A binder to this site on the DUF1492 domain-containing protein from Megasphaera faces a mixed chemical problem. The surface is largely helical, and its acidic and basic side chains lie among a tryptophan and several aliphatic residues, so nonpolar groups must be covered without leaving neighboring charges stranded. Here a script edited a nanobody against that surface. All structures and outcomes were computed rather than measured, with each edit's effect deduced from how a structure predictor rated the interface.

Target sequence: MTATEYLESIRRLDVRLRMKEKERACVEQDICSIQAIDYSKDHVSGTHTADIADKITRLDDIIAEIEREWDELINRRAAARRLIRTMPDGIGQELLIAVYVRARDIHEVADDMHVSRSQFYRMRMAAIQEFAPYYHKLGQIGTP

Starting nanobody: EVQLVESGGGLVQAGGSLRLSCVASGILISRNIMAWYRQPPGNERDWVATIALRKTKYADSVKGRFTVSRDNAKNTLYLQMNSLEPEDTATYYCWDRLNDIWGQGTLVTVSS

Folding the sequences together gives this model.
Amino acid sequence: MTATEYLESIRRLDVRLRMKEKERACVEQDICSIQAIDYSKDHVSGTHTADIADKITRLDDIIAEIEREWDELINRRAAARRLIRTMPDGIGQELLIAVYVRARDIHEVADDMHVSRSQFYRMRMAAIQEFAPYYHKLGQIGTP
Amino acid sequence: EVQLVESGGGLVQAGGSLRLSCVASGILISRNIMAWYRQPPGNERDWVATIALRKTKYADSVKGRFTVSRDNAKNTLYLQMNSLEPEDTATYYCWDRLNDIWGQGTLVTVSS
Repeated sequence: MTATEYLESIRRLDVRLRMKEKERACVEQDICSIQAIDYSKDHVSGTHTADIADKITRLDDIIAEIEREWDELINRRAAARRLIRTMPDGIGQELLIAVYVRARDIHEVADDMHVSRSQFYRMRMAAIQEFAPYYHKLGQIGTP
Repeated sequence: EVQLVESGGGLVQAGGSLRLSCVASGILISRNIMAWYRQPPGNERDWVATIALRKTKYADSVKGRFTVSRDNAKNTLYLQMNSLEPEDTATYYCWDRLNDIWGQGTLVTVSS
């Protein structure tokens, strides 16, 4: 696994997990909306009861996935932070923490660094290149 | 208006205890992934503890001494901090992952 692939895998896991968290919130809102309709029109409906039961089952599945994936993400973030901190202190190290460990919006990070988007992408590429020797030396302990 | 407000920080001697509170308004936090972070003076914000639906996880430096919990009826997240050490001195923040919202922070100072 390259240093780029390593860092991107953590960012992609975080992005996918955030989308599941939003889906969980939407399913919860759907359940609340159906329950409000049932109280205002009819207290018991076979169709409404089955729809709610299906949504509750989906909600339970999503929550279990979220808890499992969050645990994995926290472990990967801790490992990545330790590896990145073996680099010399500097802008490269801080950029990698902000983007790949904290998953900050790239435009916000670029603004905080007072650089253009194109300059930011060049700085990120340079930071990954600086990180690669440290990743290959230390980060693959216990990998094949 | 969506807001997280931390309280319960203060000055405490080493070995002491504090309980931090994070009250949420404008959102329900009952099923959200929530976390505590801390920022020691002059340093970056570090992860301390996480609570998901029913699972908790802790940074190694606080495991066994800190406990995160949630009171859904009060819409409040807690951090119980026992056996405090000077290295625990920091501003403590709560965070709601779903909404990406941080509290303003509460300062904990642990004197030797």

Residues are numbered sequentially along each chain, not by an antibody scheme, and all edits were in the binder. At the start, its CDR1 touched target Arg24, Glu28, Ile66 and Trp70, while CDR2 ran from target Ile63 to Asn75. CDR3 reached the target between Asp14 and Lys22 and also at Trp70, and framework Glu44 paired with target arginines.

The first candidate, I33V/K57R, was a poorer predicted binder than the start. In CDR1, the shorter Val33 still touched target Trp70 but no longer reached Ile66. In CDR2, Arg57 merely reproduced the lysine's contacts with target Asp71, Ile74 and Asn75. The lost nonpolar contact may have outweighed a new backbone hydrogen bond from binder Lys55 to target Glu67.

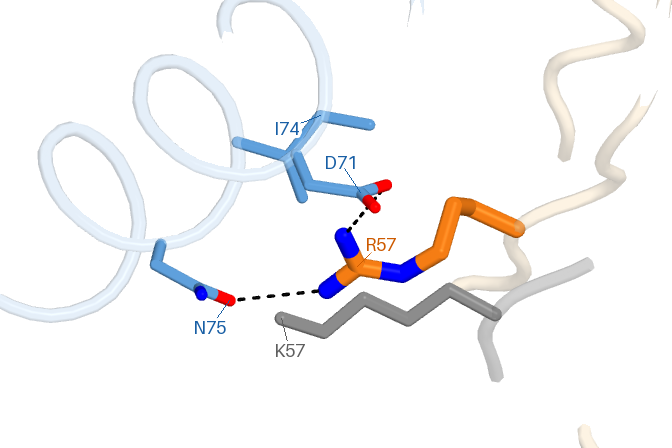
K57R beside target Asp71, Ile74 and Asn75, with the old side chain gray, the new one orange and target residues blue. In every panel, a dashed line is a polar contact in that particular model; a bond that most other predictions lack is treated as absent in the text.

A52P/L53F/R97K was expected to be a far weaker binder, and no reliable pose emerged. Arg97 in CDR3 had formed salt bridges with target Asp14 and Glu21 while lying against Trp70, a network that lysine's single amino group might not span. Proline and phenylalanine could equally have disturbed CDR2 where it met target Ile63 and Glu67.

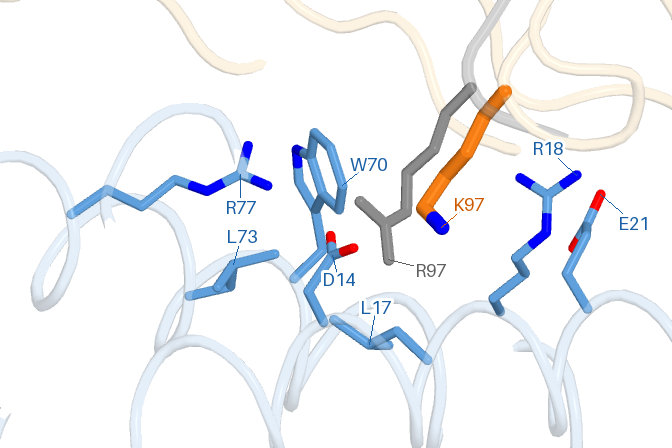
R97K among target Asp14, Arg18, Glu21 and Trp70.

R31N/T50N gave a better predicted binder and became the best design so far. Binder Asn31 replaced a salt bridge to target Glu28 with a hydrogen bond, and its backbone bonded to target Arg24. Asn50 in CDR2 touched target Trp70, as threonine had. A neutral residue beside Arg24 may have helped, but several contacts were lost elsewhere and neither edit could be credited alone.

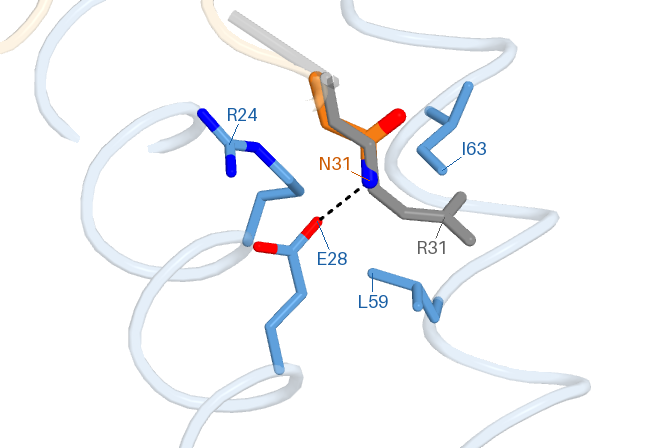
R31N near target Arg24 and Glu28.

With A52D/L98M, the candidate was a much poorer predicted binder that could not be placed confidently. Binder Ala52 had rested against target Trp70, and Leu98 against target Glu21 and Lys22. Aspartate plausibly put an unwelcome charge near the indole and the target's acidic Glu67, although the more flexible methionine may have contributed.

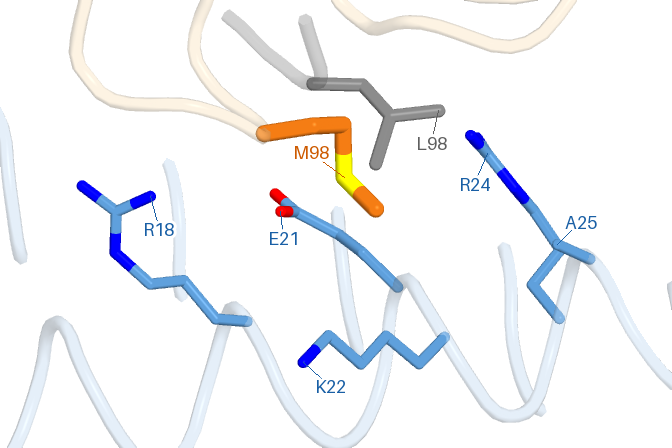
L98M near target Glu21, Lys22 and Ala25.

N31R/N32S/N50T was expected to bind far more weakly and yielded no dependable pose. Two edits simply restored starting residues, so this was the starting nanobody with only N32S added. That pointed to binder Asn32, whose hydrogen bond to target Arg24 the shorter serine may have been unable to keep.

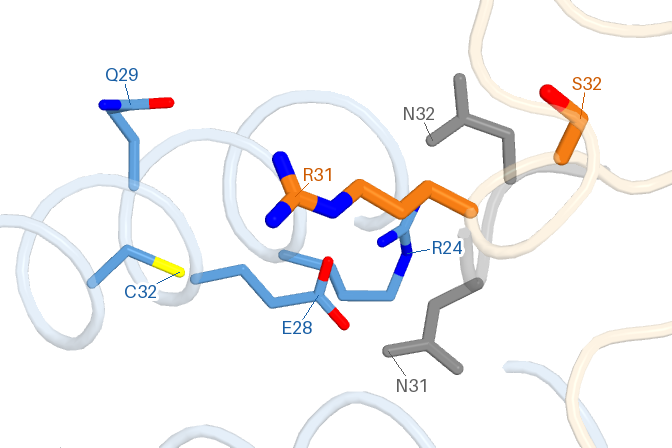
N31R/N32S near target Arg24 and Glu28.

The CDR2 pair L53I/R54I produced a better predicted binder, and both edits were carried forward. Leu53 had touched target Ile63 and Glu67, whereas Ile53 lay against both Ile63 and Ile66 and made a backbone hydrogen bond to Glu67. Ile54 gave up the arginine's salt bridge to Glu67 but kept its backbone bond. Fuller coverage of the target's isoleucines apparently outweighed this loss and that of hydrogen bonds at binder Arg97.

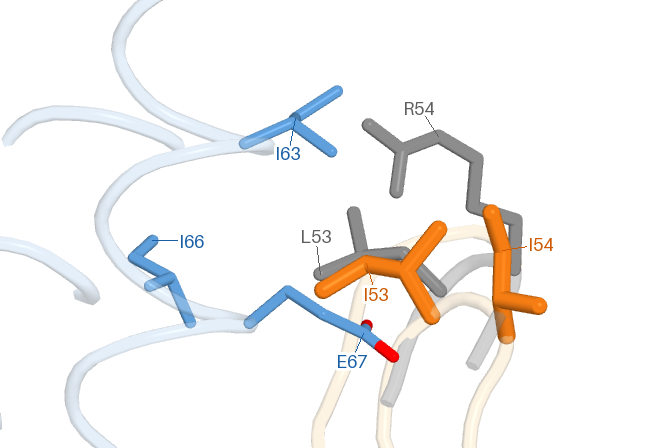
L53I/R54I beside target Ile63, Ile66 and Glu67.

N31Q/I33L was a far poorer predicted binder than the best design so far, with no credible pose. Both edits were conservative, but the longer glutamine may have misplaced the amide that bonded to target Glu28, and leucine branches differently from the isoleucine that fitted against target Ile66 and Trp70.

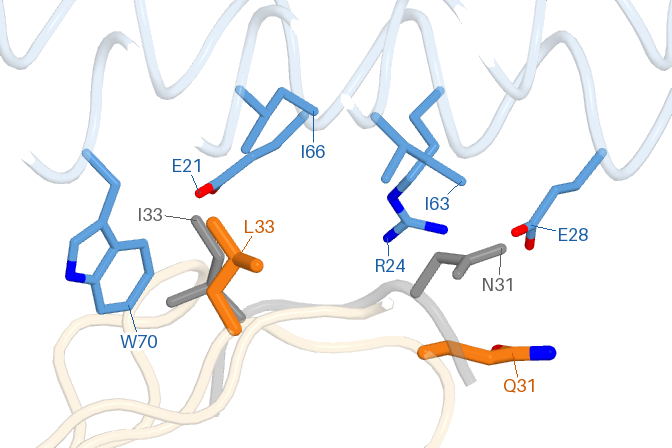
N31Q/I33L near target Arg24, Glu28, Ile66 and Trp70.

For N50E/R97F, a much weaker binder was expected, and its position on the target was unresolved. Phenylalanine could not replace binder Arg97's salt bridges to target Asp14 and Glu21, while glutamate introduced a charge where Asn50 had touched target Trp70. Either could have been responsible.

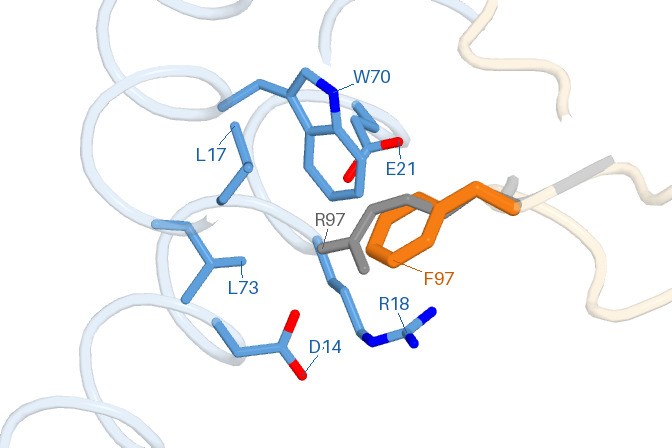
R97F laid onto the earlier design's pose, near target Asp14, Glu21 and Trp70.

N31M/I33V/R97S made a far poorer predicted binder, again lacking a trustworthy pose. Serine offered neither the charge nor the reach of binder Arg97. Methionine also removed the amide that had bonded to target Glu28, and valine shortened the side chain facing target Ile66, so the cause could not be isolated.

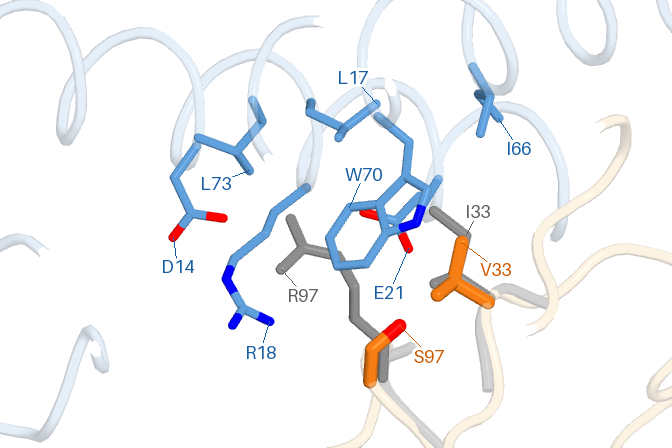
I33V/R97S laid onto the earlier design's pose, near target Asp14, Glu21, Ile66 and Trp70.

The candidate A52G/R97M was expected to be a much weaker binder and found no well-defined pose. Methionine retained a long side chain but lacked the charge to pair with target Asp14 and Glu21, suggesting that length alone was insufficient. Glycine, however, also removed the methyl group that had touched target Trp70 and may have loosened CDR2.

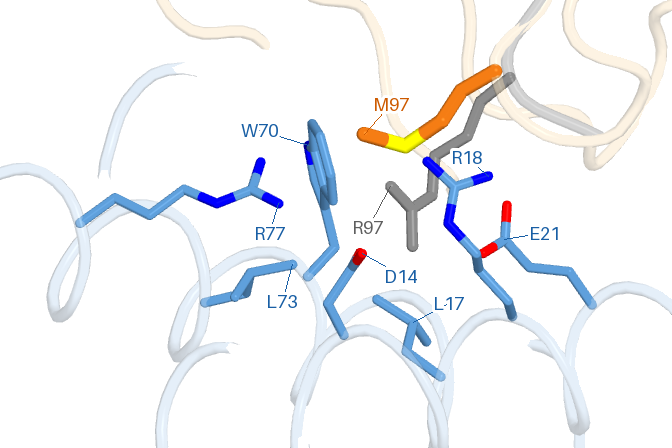
R97M laid onto the earlier design's pose, near target Asp14, Glu21, Trp70 and Arg77.

N32R/I33T/I53L proved a far poorer predicted binder, without a reliable placement. Arginine put a positive charge where binder Asn32 had bonded to target Arg24, and threonine brought a hydroxyl to the nonpolar contact with target Ile66 and Trp70. These seemed likelier causes than Leu53, which earlier designs had accommodated.

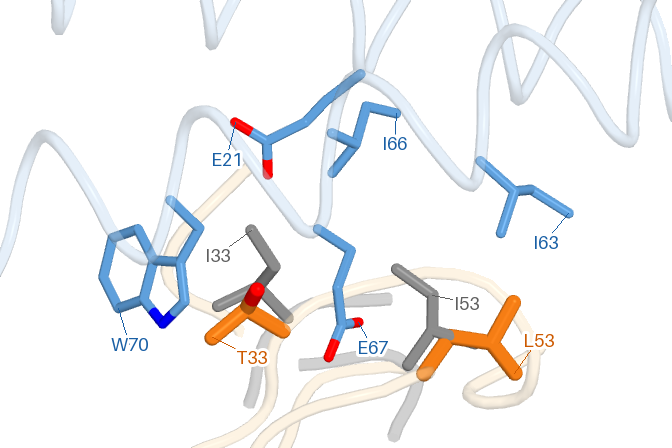
I33T/I53L near target Ile63, Ile66, Glu67 and Trp70.

N31R/I33V/K57R was expected to be a stronger binder and became the best design so far. Binder Arg31 regained its salt bridge to target Glu28, and Val33 touched target Glu21 and Trp70 instead of Ile66 and Trp70. Arg57 lost the lysine's bond to target Asn75 but now paired with both Glu67 and Asp71 and lay against Trp70 and Ile74. Framework Glu44 and Asp46 gained salt bridges to target arginines.

The first candidate had carried these same three residues, and differed only in lacking T50N/L53I/R54I. Their value therefore seemed to depend on CDR2, perhaps because Ile53 now covered target Ile66 and the removal of Arg54 left target Glu67 available to Arg57.

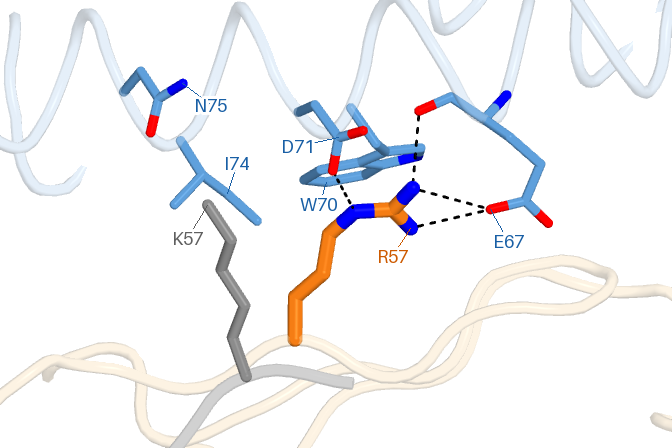
K57R among target Glu67, Trp70, Asp71, Ile74 and Asn75.

I53L/R97N was a much poorer predicted binder. Binder Leu53 kept all of the isoleucine's contacts, whereas Asn97 hydrogen-bonded to target Arg18 and Glu21 and touched Trp70 but formed neither of the arginine's salt bridges. Framework salt bridges to target Arg102 and Arg104 also disappeared. The contacts implicated position 97, though it was not changed alone.

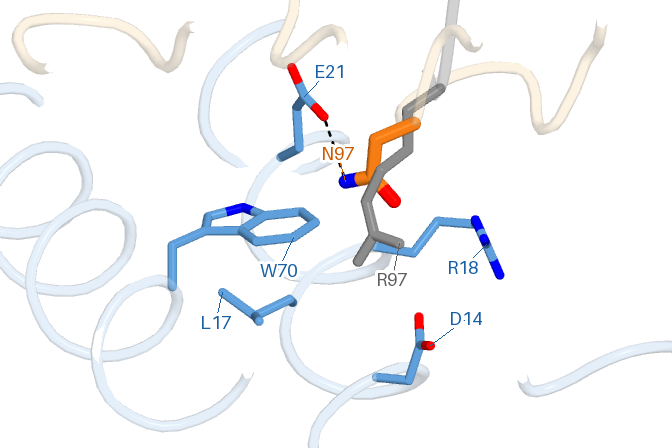
R97N among target Asp14, Arg18, Glu21 and Trp70.

With N32G/I54S/L98H, binding was expected to be far weaker, and no pose was convincing. Glycine removed the side chain that bonded to target Arg24, serine removed a nonpolar contact with target Ile63, and a polar ring replaced the leucine against target Lys22. Any of these might have mattered.

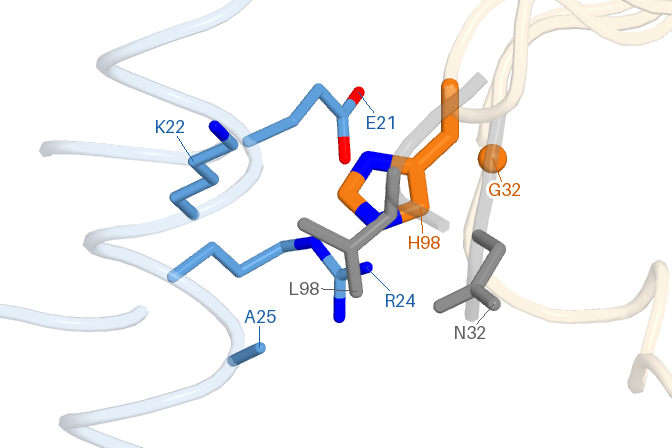
N32G/L98H near target Glu21, Lys22 and Arg24.

V33H/A52Q/R57A resulted in a far poorer predicted binder. Binder His33 formed hydrogen bonds to target Glu21 and Trp70, and Gln52 reached target Ile66 and Glu67, where alanine had only grazed the surface. Ala57, however, made no consistent contact, and framework salt bridges to target Arg102 and Arg104 were lost. The additions apparently could not replace Arg57's pairing with target Glu67 and Asp71.

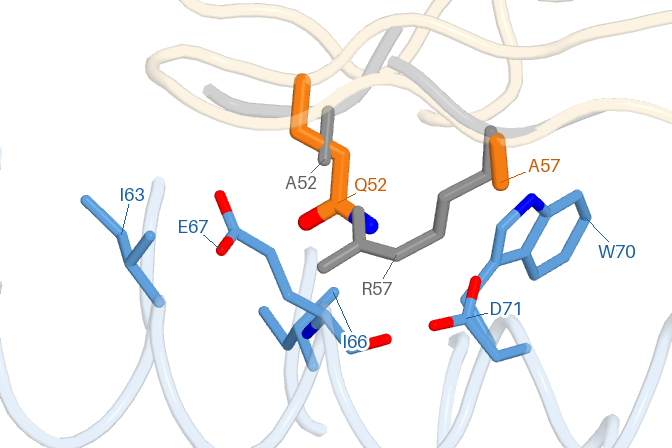
A52Q/R57A with the old binder laid onto the new pose, near target Ile66, Glu67, Trp70 and Asp71.

The best design overall came from N31R/I33V/K57R and differed from the start by I33V/T50N/L53I/R54I/K57R. It was a far better predicted binder than the starting nanobody, with a confidently modelled interface.

Final nanobody: EVQLVESGGGLVQAGGSLRLSCVASGILISRNVMAWYRQPPGNERDWVANIAIIKTRYADSVKGRFTVSRDNAKNTLYLQMNSLEPEDTATYYCWDRLNDIWGQGTLVTVSS

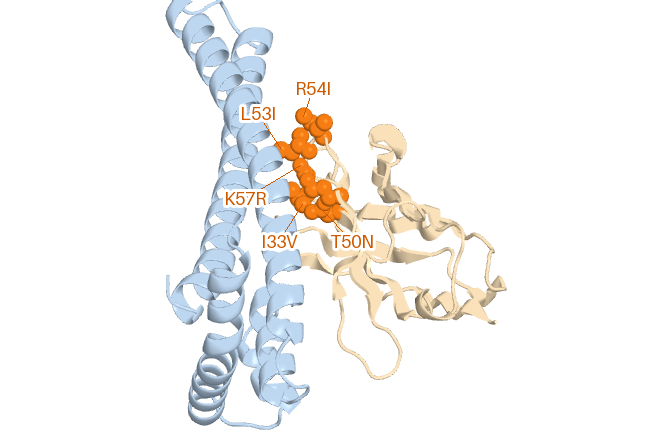
The final complex, with the target pale blue, the binder pale orange and side chains that differ from the start as orange spheres.

The predictions favored arginines at two binder positions where each could span a pair of target acids and touch Trp70: position 97 for Asp14 and Glu21, and position 57 for Glu67 and Asp71. Between these, they favored aliphatic side chains, with valine or isoleucine at 33 against Trp70, depending on CDR2, and isoleucines at 53 and 54 over the target's Ile63 and Ile66, their backbone bonding to Glu67. Binder Asn32 suited target Arg24, arginine or asparagine at 31 suited Glu28, and Leu98 lay against Lys22. Framework Glu44 and Asp46 complemented target Arg81, Arg102 and Arg104, although these acids were never varied.

The predictions disfavored every candidate that replaced binder Arg97 (even with lysine), Asn32, Ala52 or Leu98, as well as those that stripped position 57 of its charge or put an acid beside target Trp70. Because edits came in groups, these cautions applied more firmly to the combinations than to any single residue.